# Minibinder contacts on a sensor histidine kinase

A phenylalanine stands out on this face of the *Micrococcus luteus* sensor histidine kinase, an aromatic ring on a surface rich in arginine. All structures and outcomes here were computed rather than measured, with each effect judged by comparing predicted interfaces.

Target sequence: MDLPARLDEFEARLHAAGFAVERSLTELEELPRSLELTVLRVVQESVTNILKHAPRRGTVRLTSELEGADRLVLCIASPMDEGEPRRDRVVVAMASGFGLAGMRERVAVFGGTLMAGPLGGCWVVRAELPLR

Starting minibinder: SRLLEEIKRESEELIEEIKRRMKTATPDQRLYLEMLEIDAELIIKIIEEGAPKSSIGIMIDFLEESSKEISDDPKFREVFERIKRLRELFERLQ

The two are predicted to dock like this:
Amino acid sequence: MDLPARLDEFEARLHAAGFAVERSLTELEELPRSLELTVLRVVQESVTNILKHAPRRGTVRLTSELEGADRLVLCIASPMDEGEPRRDRVVVAMASGFGLAGMRERVAVFGGTLMAGPLGGCWVVRAELPLR
Amino acid sequence: SRLLEEIKRESEELIEEIKRRMKTATPDQRLYLEMLEIDAELIIKIIEEGAPKSSIGIMIDFLEESSKEISDDPKFREVFERIKRLRELFERLQ
Repeated sequence: MDLPARLDEFEARLHAAGFAVERSLTELEELPRSLELTVLRVVQESVTNILKHAPRRGTVRLTSELEGADRLVLCIASPMDEGEPRRDRVVVAMASGFGLAGMRERVAVFGGTLMAGPLGGCWVVRAELPLR
Repeated sequence: SRLLEEIKRESEELIEEIKRRMKTATPDQRLYLEMLEIDAELIIKIIEEGAPKSSIGIMIDFLEESSKEISDDPKFREVFERIKRLRELFERLQ
């Protein structure tokens, strides 16, 4: 599987569903294959969850960058309805649709960490993967 | 170990079977087959990199969970049987 091509496909799916997509993806070239596969699974799970549960308007942001000298930080932020009394339902749906415990364990196999939850009016998945 | 090499070989065979089934998969089935393929390759990398053996069990858990989504289609019977074989080999490793 080719990481750039798969990311393009995920973006196309999001666009077809009505989301705007902003990408700032750096440091994904020349990853060890195990980390490349891990990135693919985190993004795939996040995009699938967004397509099932997120409001079909607004912007999905995909970012990756190096933190310090030795960690890749991957972040997927998706829209939530702000200011509505029912935003808690979206949070519950996103949490129940995202296999957080399983994804956390998958990331941990290679020494990484993952969190997912509401932050700043978005649902955020953040993975930190050590580069070795 | 001989069991680790057998697990690695079985993971390679699973990947090849998934690639064969991908050719006739529906878009929804393709999603799950891609999940299975990634996790099977991760088993191989765990073994090659010398990661803890318990990590193999974690990947097999994921294979089993994802395969439920396609387990009712008989064209994927061989995929499911190979995942079961991986579980059996892993239990012998413990």

Each variant mutated the working design, meaning the best binder up to that point. Residues belong to the binder unless assigned to the target.

## The central helix and its neighbours

E41P/L42M replaced Glu41, which formed a salt bridge with target Arg33, and Leu42, which lay against target Ser34, Leu37 and Phe110. With the starting design as the baseline, the pair lowered predicted affinity. Met42 kept hydrophobic contacts, but Pro41 lost the bridge and may have strained helix 2.

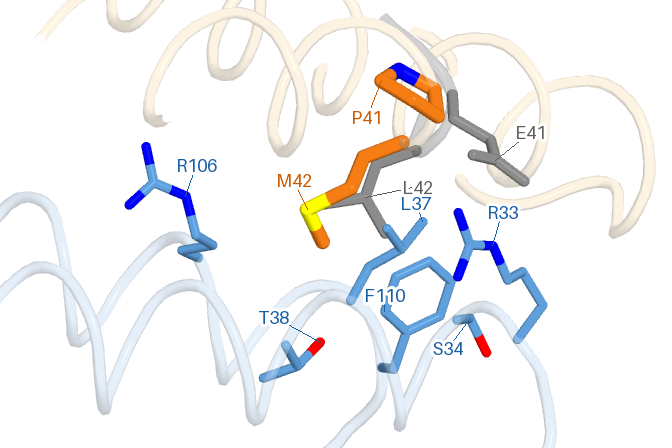
E41P/L42M near target Arg33, Leu37 and Phe110, with old side chains gray, new ones orange and target residues blue. These views use one predicted model apiece and draw its polar contacts as dashes; the text goes by what most predictions agree on, which may be fewer bonds.

L42D/S55L changed the same leucine and Ser55, a neighbour of target Val109. The prediction suggested a far less potent binder. No reliable bound arrangement emerged, possibly because burying aspartate among hydrophobic groups is costly.

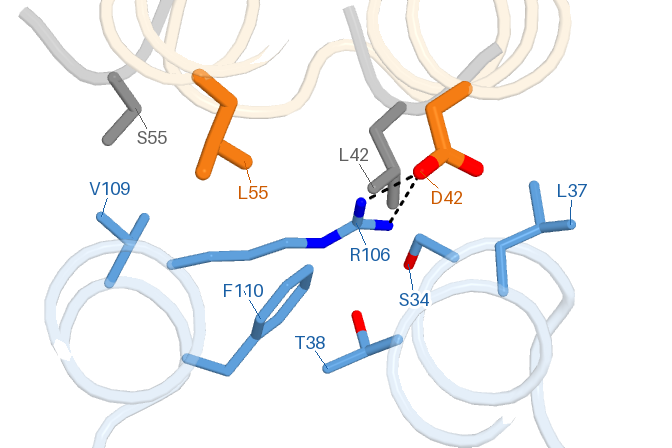
L42D/S55L near target Leu37, Val109 and Phe110.

E34R/F62R replaced Glu34, paired with target Arg6, and Phe62, resting on target Gly102 and Arg106. The modelled binder was much looser. It could not be placed with confidence, plausibly because the arginine-rich surface repelled the added positive charges.

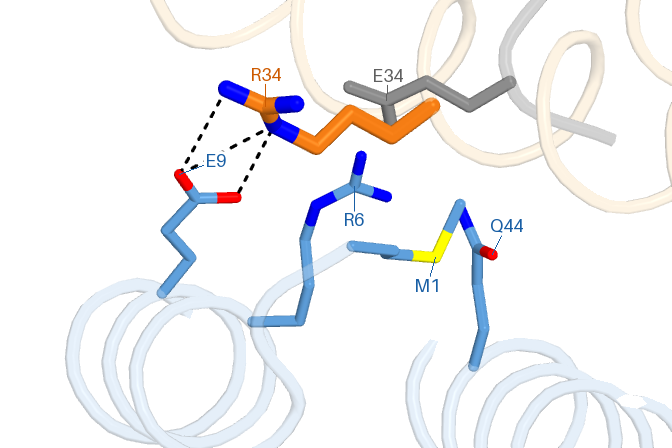
E34R near target Arg6 and Gln44.

L31A/I58L altered two marginal contacts, Leu31 with target Arg13 and Gln44, and Ile58 with target Glu105 and Val109. Computed affinity stayed about where it was, and the starting design remained. Ala31 was still peripheral and Leu58 met target Glu105, apparently to little effect.

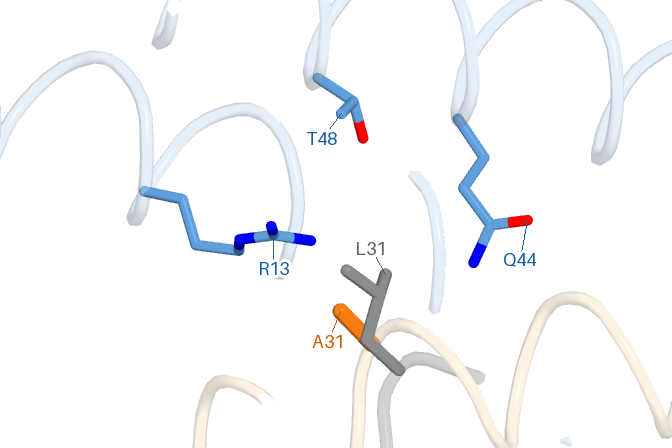
L31A near target Arg13, Gln44 and Thr48.

## The loop and the flanking positions

L36M/A51F changed two residues without steady target contacts. Against the working design, it raised predicted affinity and was carried forward. Met36 stayed off the interface, while Phe51 reached from the loop to target Phe110 and Arg132. Aromatic packing was the likelier cause, though neither mutation was tested alone.

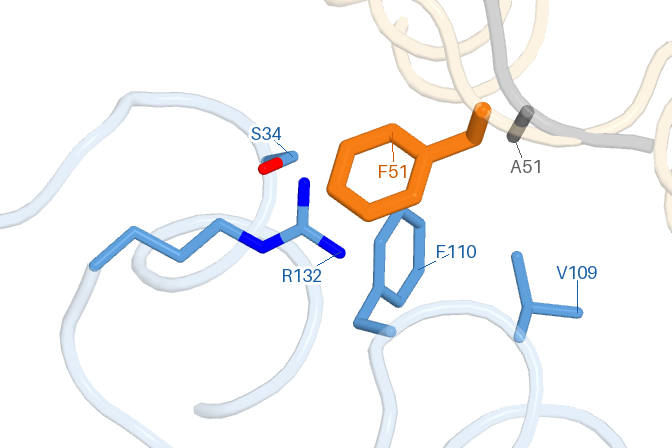
A51F near target Phe110 and Arg132.

L31I/F62D replaced Leu31, which grazed target Gln44 and Thr48, and Phe62, which covered target Gly102 and Arg106. The model suggested more potent binding, and both mutations were kept. Ile31 met target Thr48 and made a backbone hydrogen bond to target Gln44, while Asp62 formed a salt bridge with target Arg106. Either could have helped.

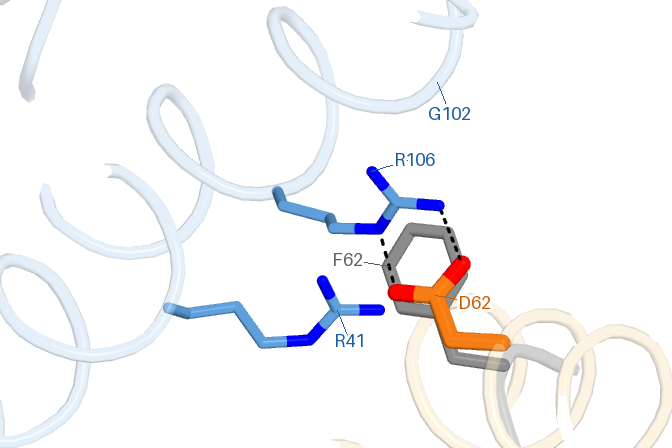
F62D near target Arg41, Gly102 and Arg106.

L42Y/S55K enlarged Leu42, on target Leu37 and Phe110, and Ser55, on target Val109. It was expected to make a much looser binder. Tyr42 added hydrogen bonds to target Thr38 and the target Arg106 backbone, but Glu34 lost its bond to target Gln44. Crowding or the lysine's charge may have outweighed the gains.

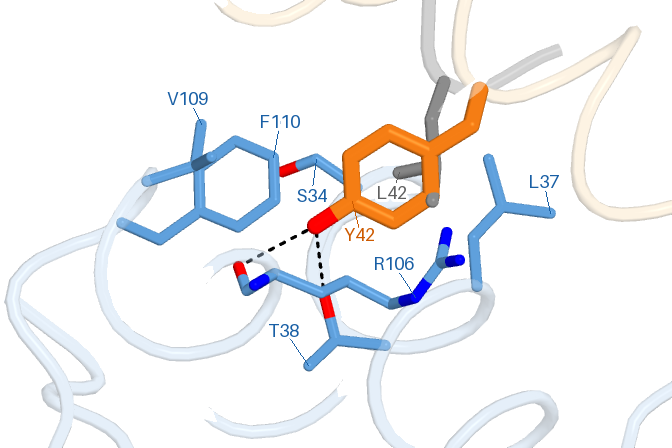
L42Y near target Thr38, Arg106 and Phe110.

M35W/S55D replaced Met35, spanning target Arg41, Gln44 and Thr48, and Ser55 beside target Val109. With these mutations, predicted affinity fell steeply. The complex was too uncertain to interpret, although an oversized ring and a charge against valine were both plausible liabilities.

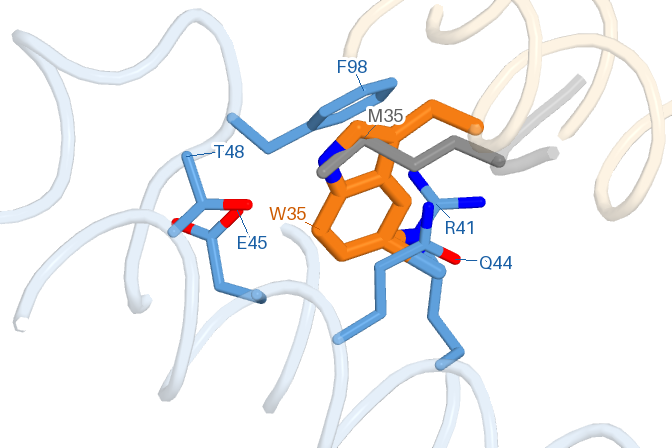
M35W near target Arg41, Gln44 and Thr48.

I18V/S55A changed Ile18, off the interface in helix 1, and Ser55, against target Val109. It raised computed affinity and became the working design. Val18 made no steady target contact, and Ala55 still touched the target's valine, which may have preferred a small nonpolar neighbour.

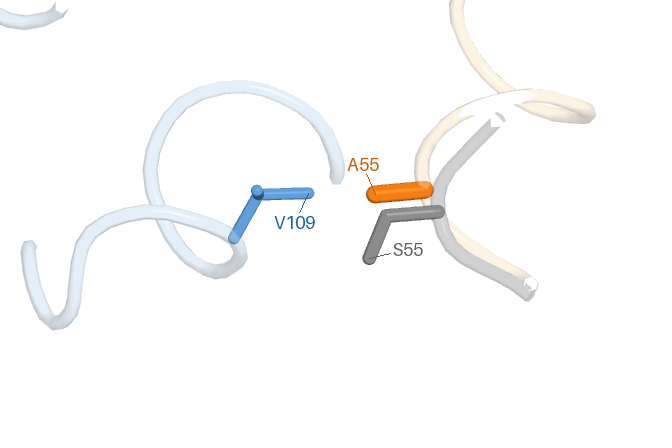
S55A beside target Val109.

F51A/D62F removed Phe51 from target Phe110 and Asp62 from target Arg106. This double reversion appeared far less potent in the prediction. Ala51 only brushed target Val109, and Phe62 packed without a salt bridge, suggesting that at least one of the lost interactions mattered.

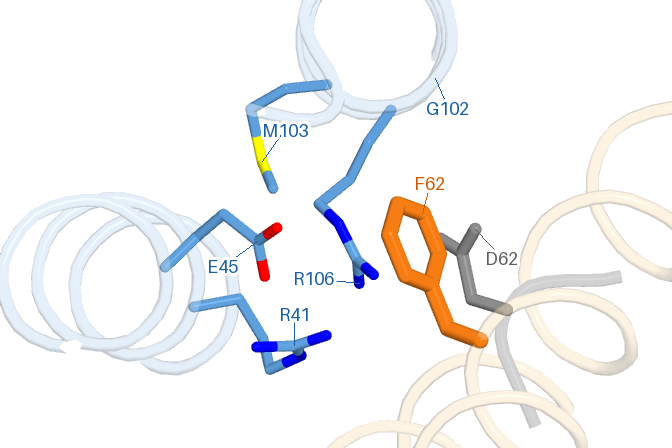
D62F near target Gly102 and Arg106.

## Helix 2 and its approach to the loop

M35Y/K45A replaced Met35, along target Arg41, Gln44, Glu45 and Thr48, and Lys45, against target Arg33. The predicted binder was tighter, and both mutations were adopted. Tyr35 kept the first three contacts, Ala45 met target Arg33 and Ser34, and Glu49 gained hydrogen bonds to the backbone of both. Removing lysine beside arginine may have eased repulsion and allowed a closer fit, though the tyrosine could also have contributed.

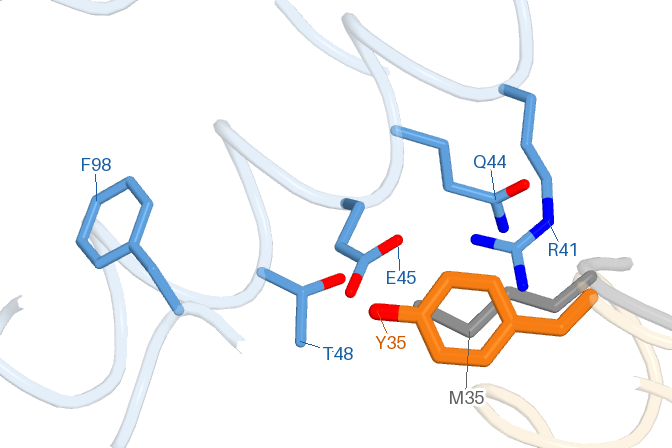
M35Y near target Arg41, Gln44 and Glu45.

E49K/F51K replaced that hydrogen-bonding Glu49 and the Phe51 ring on target Phe110. With the two lysines, modelled affinity fell sharply. Lys51 still reached the target's ring, but Lys49 scarcely met target Ser34. Lysine cannot accept hydrogen bonds as glutamate does, which probably contributed.

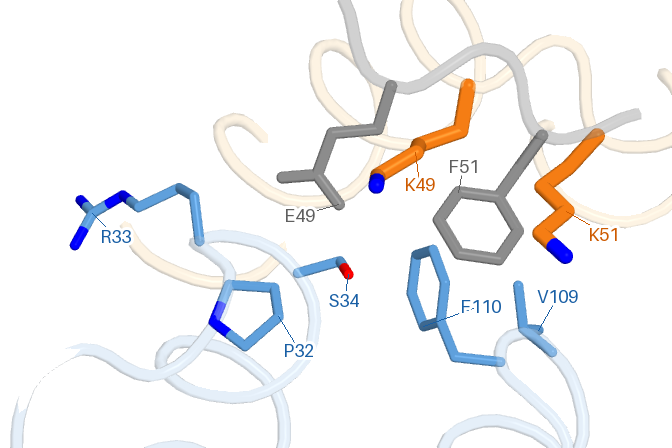
E49K/F51K near target Arg33, Ser34 and Phe110.

I38E/E49K paired the same Glu49 substitution with a change to Ile38, nestled among target Met1, Leu40 and Arg41. It greatly lowered predicted affinity from the working design's level. Glu38 bridged to target Arg6 and Arg41, while Lys49 had no steady partner. The new ion pairs apparently could not offset the lost packing and hydrogen bonds.

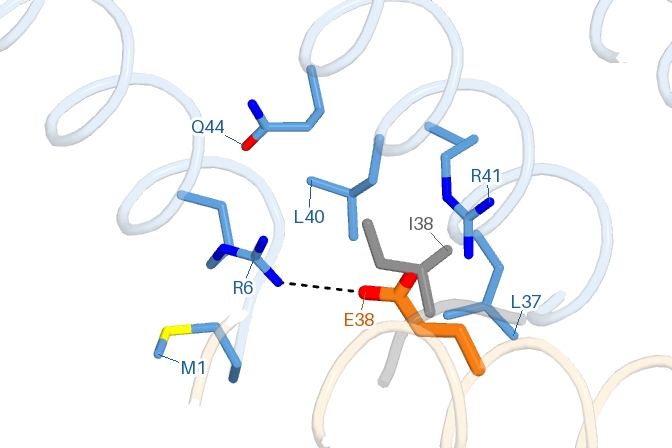
I38E near target Arg6, Leu40 and Arg41.

L42F/E49N changed Leu42, on target Ser34, Leu37 and Phe110, and Glu49, bonded to target Arg33 and Ser34. The calculation pointed to far less potent binding. Phe42 kept hydrophobic contacts, but Asn49 lost its hold, perhaps for lack of reach or charge.

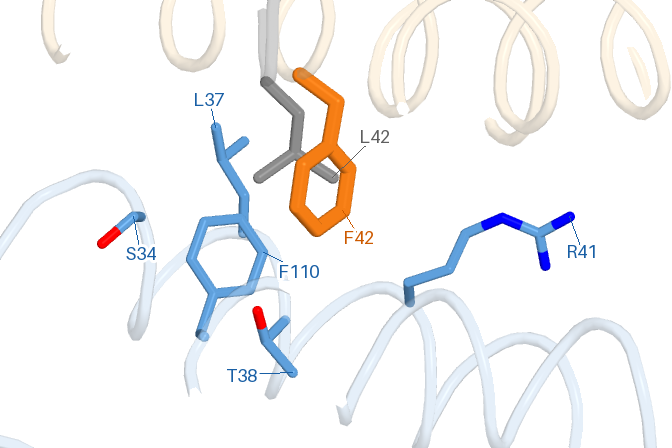
L42F near target Leu37, Thr38 and Phe110.

## Helix 3 and the length of helix 2

I58R/D62E replaced Ile58, on target Glu105 and Val109, and Asp62, paired with target Arg106. The modelled binder was neither clearly tighter nor looser, and the variant was not kept. Arg58 bridged to target Glu105. Glu62 preserved the existing bridge but also approached that target glutamate, so attraction and repulsion may have cancelled.

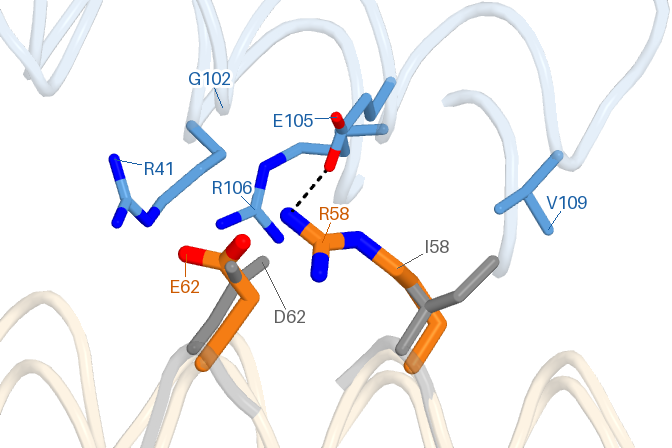
I58R/D62E near target Glu105, Arg106 and Val109.

L42F/F51K changed Leu42 and Phe51, both touching target Phe110. With this pair, predicted affinity fell. Both new residues still met the ring, but Ile46 lost it, hinting at disturbed packing. The drop was smaller than when either mutation accompanied a Glu49 substitution, consistent with an important role for that glutamate.

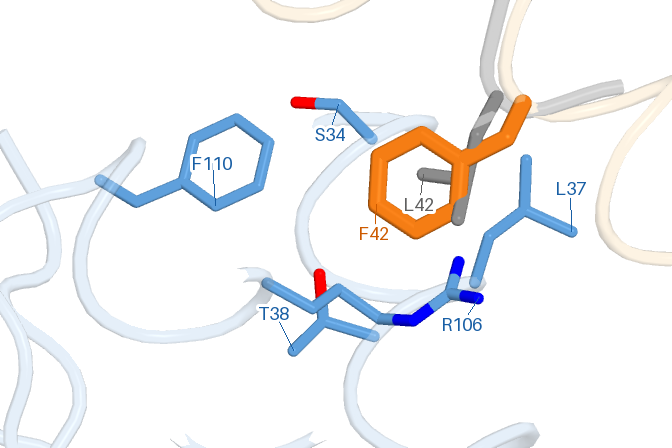
L42F near target Leu37, Arg106 and Phe110.

I31S/A45E replaced Ile31, on target Thr48, and Ala45, against target Arg33 and Ser34. Relative to the working design, it lowered computed affinity substantially. Ser31 made only glancing contact. Glu45 kept its neighbours, but Glu49 lost its bonds to the target backbone, suggesting that a long side chain at 45 interfered whatever its charge.

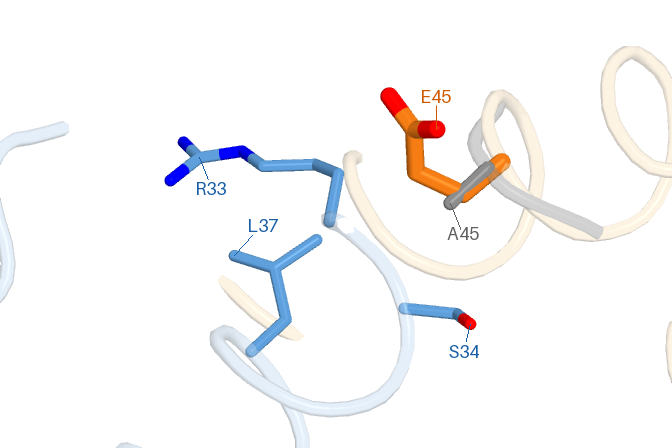
A45E near target Arg33, Ser34 and Leu37.

E37I/I38Y changed Glu37, bridged to target Arg6, and Ile38, among target Met1, Leu40 and Arg41. The model indicated a far less potent binder. Tyr38 added hydrogen bonds to target Arg6 and Gln44, but Ile37 only grazed target Met1. The lost bridge or the ring's bulk could have been responsible.

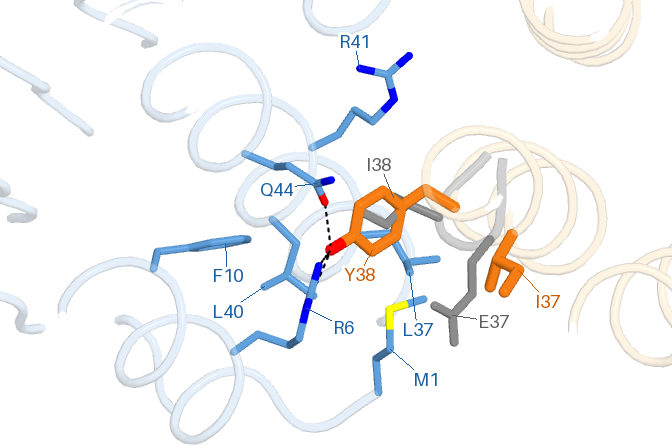
E37I/I38Y near target Met1, Arg6 and Gln44.

Y35W/I38M replaced Tyr35, along target Arg41, Gln44 and Glu45, and Ile38, on target Met1, Leu40 and Arg41. The expected result was a much looser binder. Trp35 hydrogen-bonded to target Gln44 but left target Glu45, and Met38 left target Leu40, suggesting a poorer match in shape.

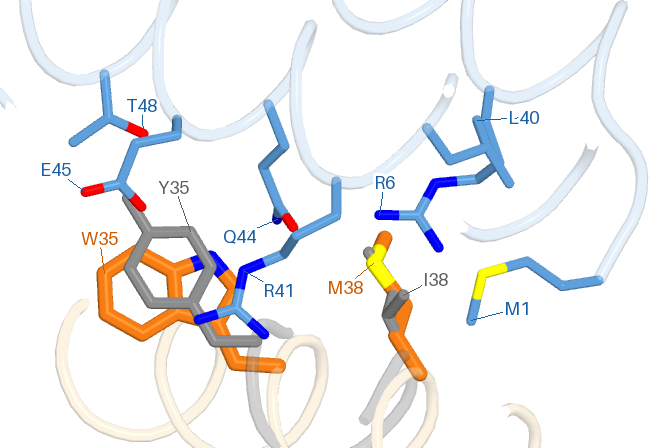
Y35W/I38M near target Leu40, Arg41, Gln44 and Glu45.

## The whole interface

The best design carried I18V/L31I/M35Y/L36M/K45A/A51F/S55A/F62D. It was predicted to bind far better than the start, with a confidently modelled interface.

Final sequence: SRLLEEIKRESEELIEEVKRRMKTATPDQRIYLEYMEIDAELIIAIIEEGFPKSAIGIMIDDLEESSKEISDDPKFREVFERIKRLRELFERLQ

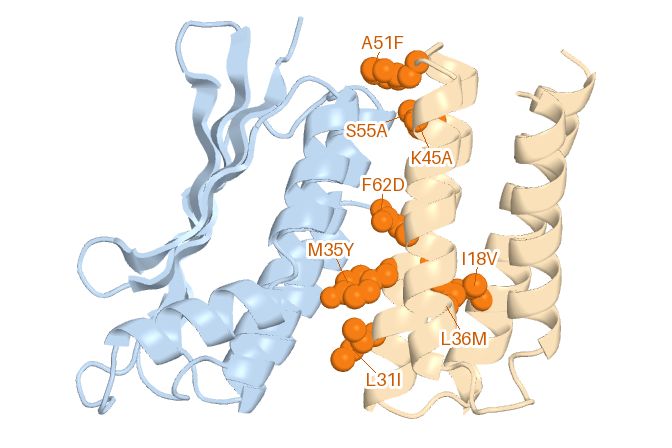
The final complex, with the target pale blue, the binder pale orange and side chains differing from the start as orange spheres.

Because mutations came in pairs, preferences at single positions remained inferences. The predictions favored a helix 2 centred on aliphatic Ile38 and Leu42, facing the target's Leu40, Leu37 and Phe110, with Ile31 and Tyr35 extending the contact. They also favored an aromatic residue at 51 against target Phe110, and small alanines at 45 and 55.

Around that core, the favored design met the target's arginines with acids: Glu34 with Arg13, Glu37 with Arg6, Asp39 with Arg41, Glu41 with Arg33, and Asp62 with Arg106. Glu49 supplied hydrogen bonds to target Arg33 and Ser34. The predictions disfavored variants that removed or reversed these acidic charges, replaced Ile38 or Leu42, put tryptophan at 35 or proline in helix 2, or enlarged positions 45 and 55, even when new contacts appeared.